Student: The target is YALI0B08316p from Yarrowia, with this sequence: MAQVKLVSIISRENTPLFIGIYPGEGETTTQLEYDYSSLAYMALDYLGQQQNENAGTVSLLYVHKLAVYGMLTNTANKIVIGCEAQEGSESIEQFAKQVLKVLVAYKSNPFYDETETSIDSQGFRKEMAKVVDKWNKGEA

The starting design is a 66-residue minibinder: NIDDANFTREEILEYARKNYRAVKADLGLKEGEEQLFDYEFPGDYVRIRVKLVDGELEVKLIRLEN

Where do they meet?

Tutor: The target offers a helical stretch containing L100, V104, A105, K107 and S108, flanked by a loop at N74 and T75 and another from N109 to E114. The binder covers this site mainly with its first helix and first strand. Every residue we discuss numbered above 66 is the target's. All structures and binding effects here are computed, and none is measured.

Student: What happens with A16W and N19Q together, in the binder's first helix?

Tutor: A16 rests on target P110, while N19 touches S108 and hydrogen-bonds to the N109 backbone. The candidate ranks lower than the start, which remains the parent sequence. No reliable placement emerges. Tryptophan may crowd the proline, or glutamine may overshoot the backbone, but their effects cannot be separated.

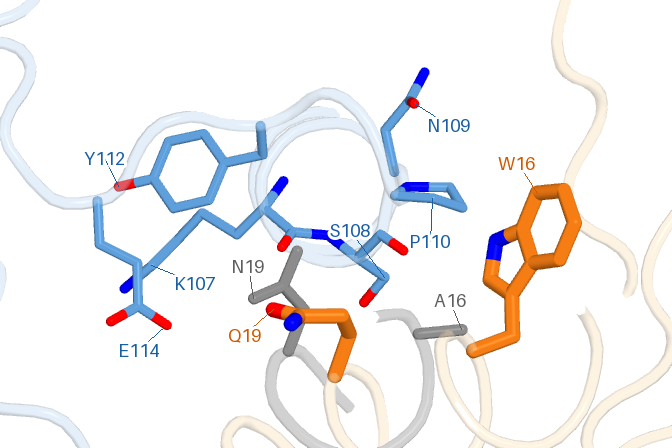
A16W and N19Q near target S108, N109 and P110, with old side chains gray, new ones orange and target residues blue. Dashes in these pictures mark polar contacts in a single prediction; a bond that most other predictions lack is treated as absent in the text.

Student: And Y20F, in the same helix?

Tutor: Y20 lies against target S108. The modelled interface improves greatly, and Y20F enters the parent sequence. Phenylalanine keeps that contact, and binder D26 gains a hydrogen bond to the T75 backbone. The tyrosine hydroxyl had no bonding partner on the target, so removing it may spare the cost of burying a polar group.

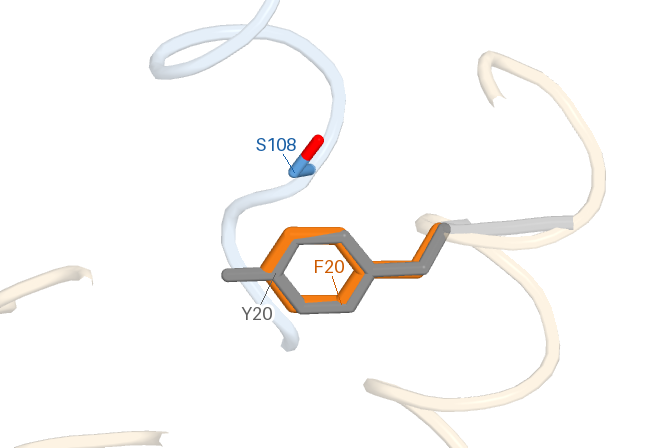
Y20F beside target S108.

Student: How about I12M with V23W?

Tutor: In this helix, I12 touches target P110 and F111, and V23 touches V104 and K107. The calculation disfavors the pair. Methionine keeps the same partners, while tryptophan adds T75 and L103. Binder D26 gains a hydrogen bond to N74 but stops packing against T75. The large ring may intrude there, although either mutation could be responsible.

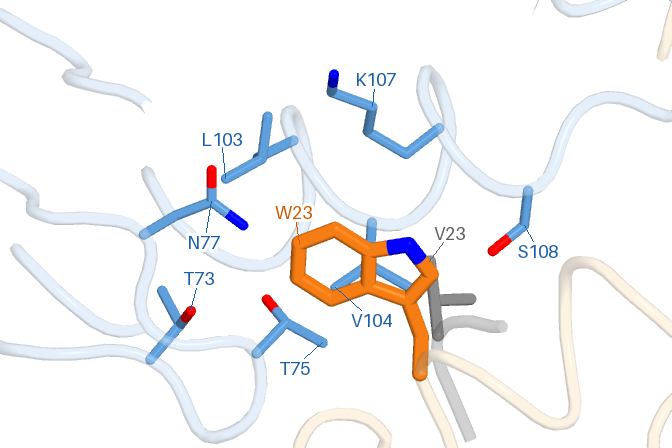
V23W among target T75, L103, V104 and K107.

Student: What does A16I do alone?

Tutor: It replaces the methyl group facing target P110. This candidate ranks far worse, with no dependable binding geometry. A branched side chain probably cannot fit so close to the proline, which would also agree with the tryptophan candidate.

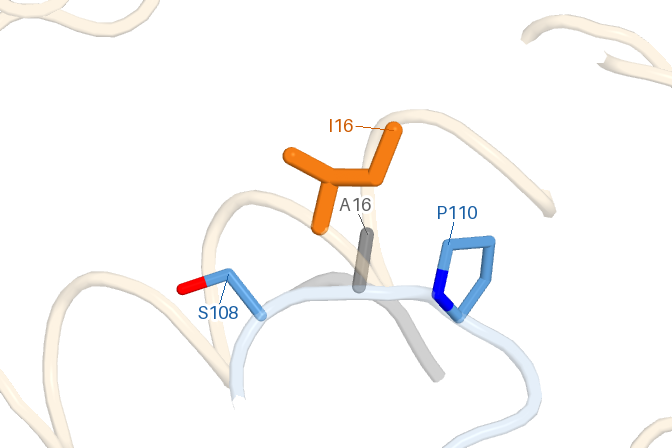
A16I near target S108 and P110.

Student: What about Y39R, on the first strand?

Tutor: Y39 hydrogen-bonds to the backbone of target A105 and N109 and lies against N109 and P110. The modelled interface deteriorates sharply, and the binder's position becomes uncertain. Arginine can donate hydrogen bonds, but its flexible, charged chain is probably a poor substitute for an aromatic ring here.

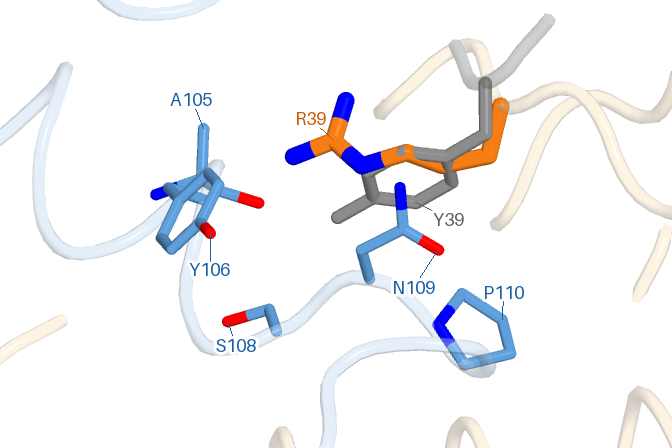
Y39R laid onto the parent's pose, near target A105, N109 and P110.

Student: And D26A, back in the first helix?

Tutor: D26 hydrogen-bonds to the backbone of target N74 and T75 and to the T75 side chain, and also touches L100. The mutation is strongly disfavored by the calculation. No convincing complex forms in the model, plausibly because alanine lacks the carboxylate that anchors this loop.

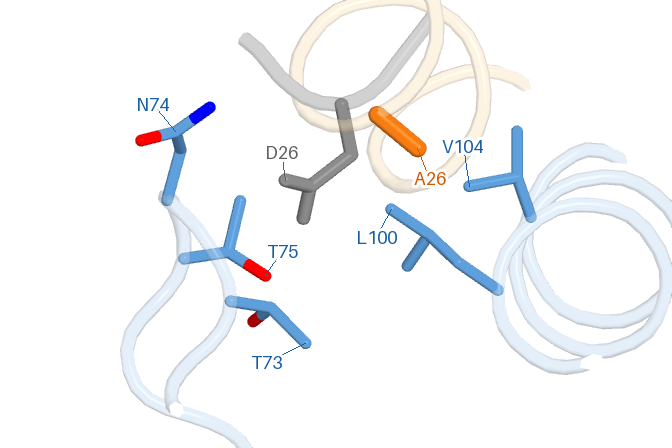
D26A superimposed on the parent's pose, beside target N74, T75 and L100.

Student: How does Y15R fare?

Tutor: Y15 leans from the helix onto target P110. The candidate ranks higher and becomes the parent sequence. Arginine retains that packing, hydrogen-bonds to the P110 backbone and forms a salt bridge with D113. Binder Y39 also gains a bond to S108. These additions seem to outweigh losing the salt bridge from binder K18 to E114 and the bond from D26 to the T75 backbone.

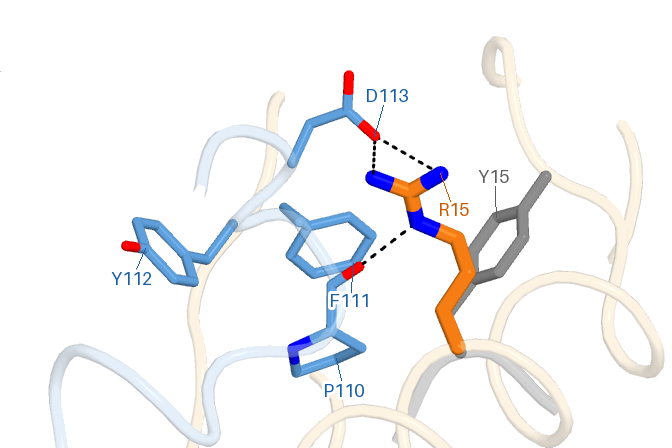
Y15R with target P110, Y112 and D113.

Student: What follows from I12F?

Tutor: I12 sits against target P110 and F111. With phenylalanine, the design ranks worse. The ring reaches both, but binder R15 loses its salt bridge, N19 loses a bond it had to the Y112 backbone, and I48 leaves P110. The extra bulk may nudge the target loop away from those neighbors.

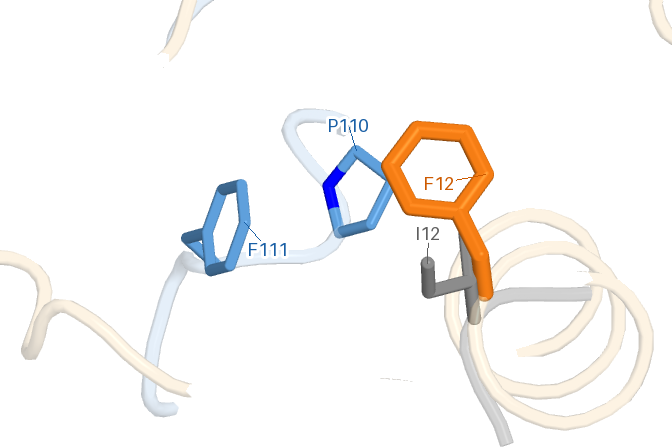
I12F beside target P110 and F111.

Student: What about D26Q?

Tutor: In this parent, D26 bonds to the target's N74 backbone and to T75, and touches L100. The modelled interface deteriorates greatly. Glutamine contacts N74, L100 and V104 without those hydrogen bonds, and binder N19, A25 and Y39 lose bonds too. Polarity alone seems insufficient, so aspartate's short reach or charge probably matters.

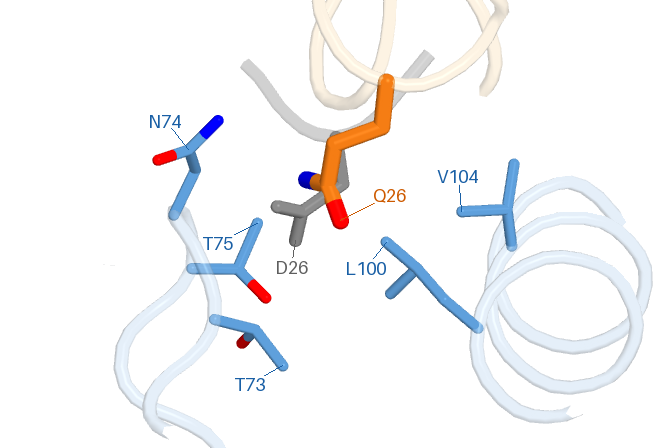
D26Q among target N74, T75, L100 and V104.

Student: And V23Q?

Tutor: V23 meets V104 and K107 on the target helix. The calculation favors this mutation, so it is carried forward. Glutamine packs against K107. Elsewhere, binder A16 touches P110, K18 regains E114 and D26 bonds to the N74 side chain, while R15 and N19 lose some polar contacts. Glutamine may suit a partly exposed spot beside lysine, but this mixed exchange gives no clear explanation.

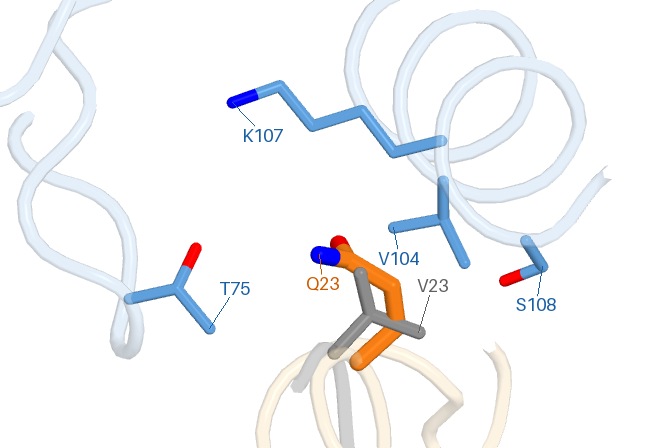
V23Q near target V104 and K107.

Student: What does D4F do, in the binder's opening loop?

Tutor: D4 only grazes target F111. The ranking is essentially unchanged, and the parent sequence stays. The new ring and binder I2 both settle against F111, but extra packing from a potentially mobile loop may be worth little.

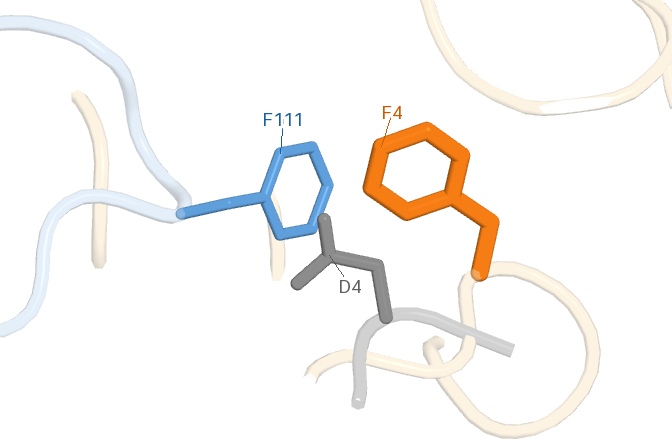
D4F beside target F111.

Student: How about F7I with K18Y?

Tutor: F7, in that loop, touches target F111, and K18, in the helix, pairs with E114. This candidate ranks about level and is not kept. Isoleucine maintains the F111 contact, tyrosine hardly reaches E114, and binder A25 and D26 lose some hydrogen bonds. The salt bridge looks dispensable, though the mutations could offset each other.

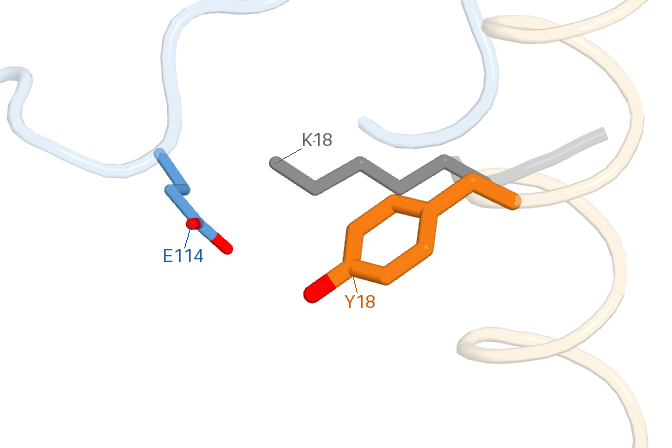
K18Y beside target E114.

Student: And F7L alone?

Tutor: It removes the same ring from beside target F111. The calculation is indifferent, so F7 stays. Leucine makes the contact too, suggesting that a hydrophobic side chain need not be aromatic here.

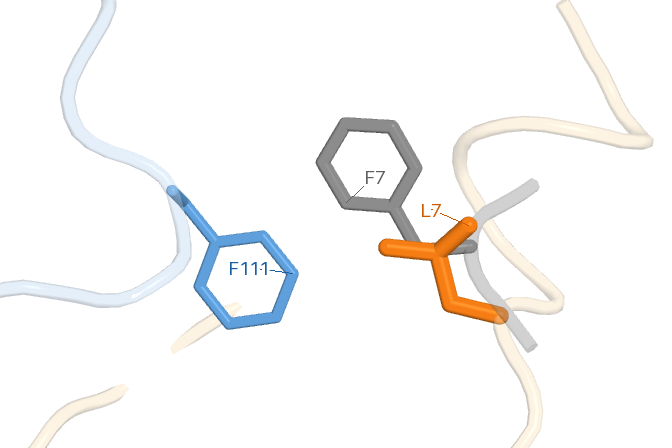
F7L next to target F111.

Student: What happens with Y39W?

Tutor: Y39 now bonds to the target's A105 backbone and packs against A105, N109 and P110. The modelled interface holds steady, and the parent keeps tyrosine. Tryptophan preserves the bond while touching S108, N109 and P110. Unlike arginine, it combines a hydrogen-bond donor with an aromatic ring, which is probably what this position needs.

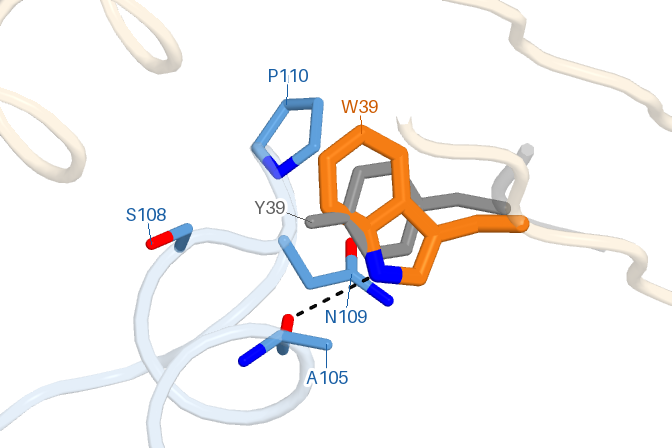
Y39W among target A105, S108, N109 and P110.

Student: How does D26M compare?

Tutor: D26 here bonds to both backbone and side chains of target N74 and T75. The candidate ranks far lower. Methionine lies against T75, L103 and V104 with none of those bonds. Binder R15 regains its P110 bond, but K18 loses E114. Hydrophobic contact apparently cannot replace the polar anchor.

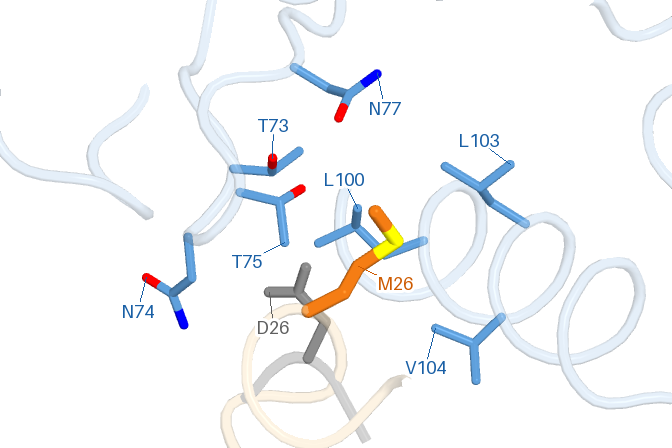
D26M near target N74, T75, L103 and V104.

Student: What about N19H with Q23R?

Tutor: N19 touches target S108 and bonds to the N109 backbone, while Q23 rests on K107. The calculation heavily disfavors the pair and yields no trustworthy arrangement. Histidine might spoil the backbone bond, or arginine might repel K107, but neither is tested alone.

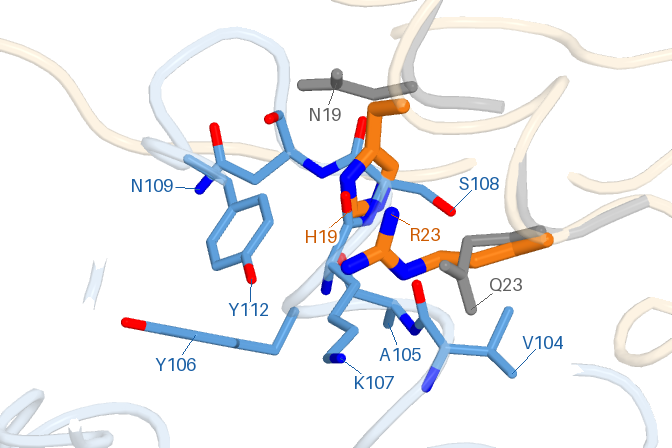
N19H and Q23R laid onto the parent's pose, near target K107, S108 and N109.

Student: And D4F together with D44R?

Tutor: D4 scarcely reaches target F111, and D44, on the second strand, has no stable target contact. The modelled interface improves, and both mutations are kept. F4 packs against F111, which R44 merely brushes. Binder R15 bonds to the P110 and Y112 backbone, and Y39 reaches F111 as F7 leaves it. Since D4F alone is neutral, D44R appears to contribute, by itself or through the combination. Its slight contact does not explain how.

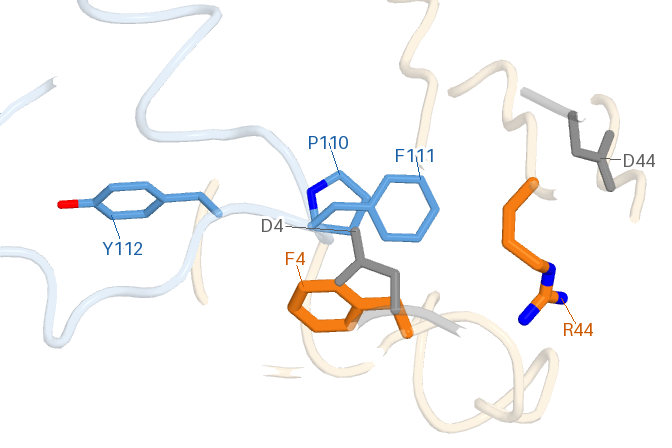
D4F and D44R near target P110, F111 and Y112.

Student: Which design ranks best overall?

Tutor: That one, carrying D4F, Y15R, Y20F, V23Q and D44R. It ranks far higher than the start, and its interface is predicted with confidence. Its sequence is: NIDFANFTREEILERARKNFRAQKADLGLKEGEEQLFDYEFPGRYVRIRVKLVDGELEVKLIRLEN

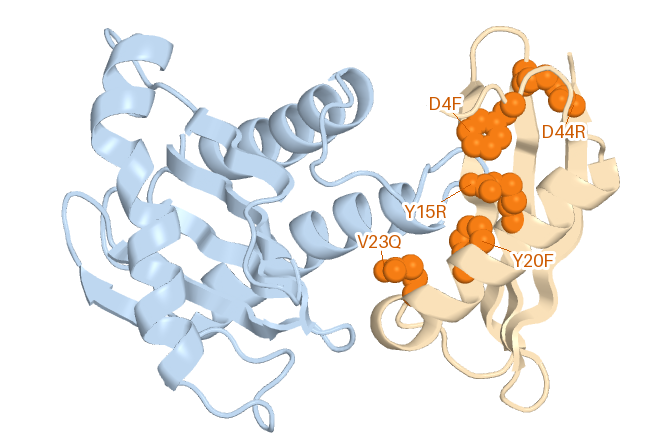
The final complex, with the target pale blue, the binder pale orange and side chains that differ from the start as orange spheres.

Student: So what does this target want from a binder?

Tutor: The predictions favor a polar anchor at one loop and close packing at the other. Binder position 26 should keep aspartate to hydrogen-bond with target N74 and T75. Around target P110 and F111, they favor small alanine at 16, isoleucine at 12, arginine at 15, and an aromatic hydrogen-bond donor, tyrosine or tryptophan, at 39. Along the target helix, they prefer phenylalanine to tyrosine at 20 and glutamine to valine at 23. Asparagine at 19 looks worth keeping, although it is only changed in pairs. Positions 7 and 18 appear more tolerant, and phenylalanine at 4 is favored when accompanied by arginine at 44.

The predictions argue against replacing D26 with alanine, glutamine or methionine, adding bulk at 16 or a ring at 12, and putting arginine at 39. Tryptophan and arginine at 23 are also suspect, though that evidence comes only from paired mutations.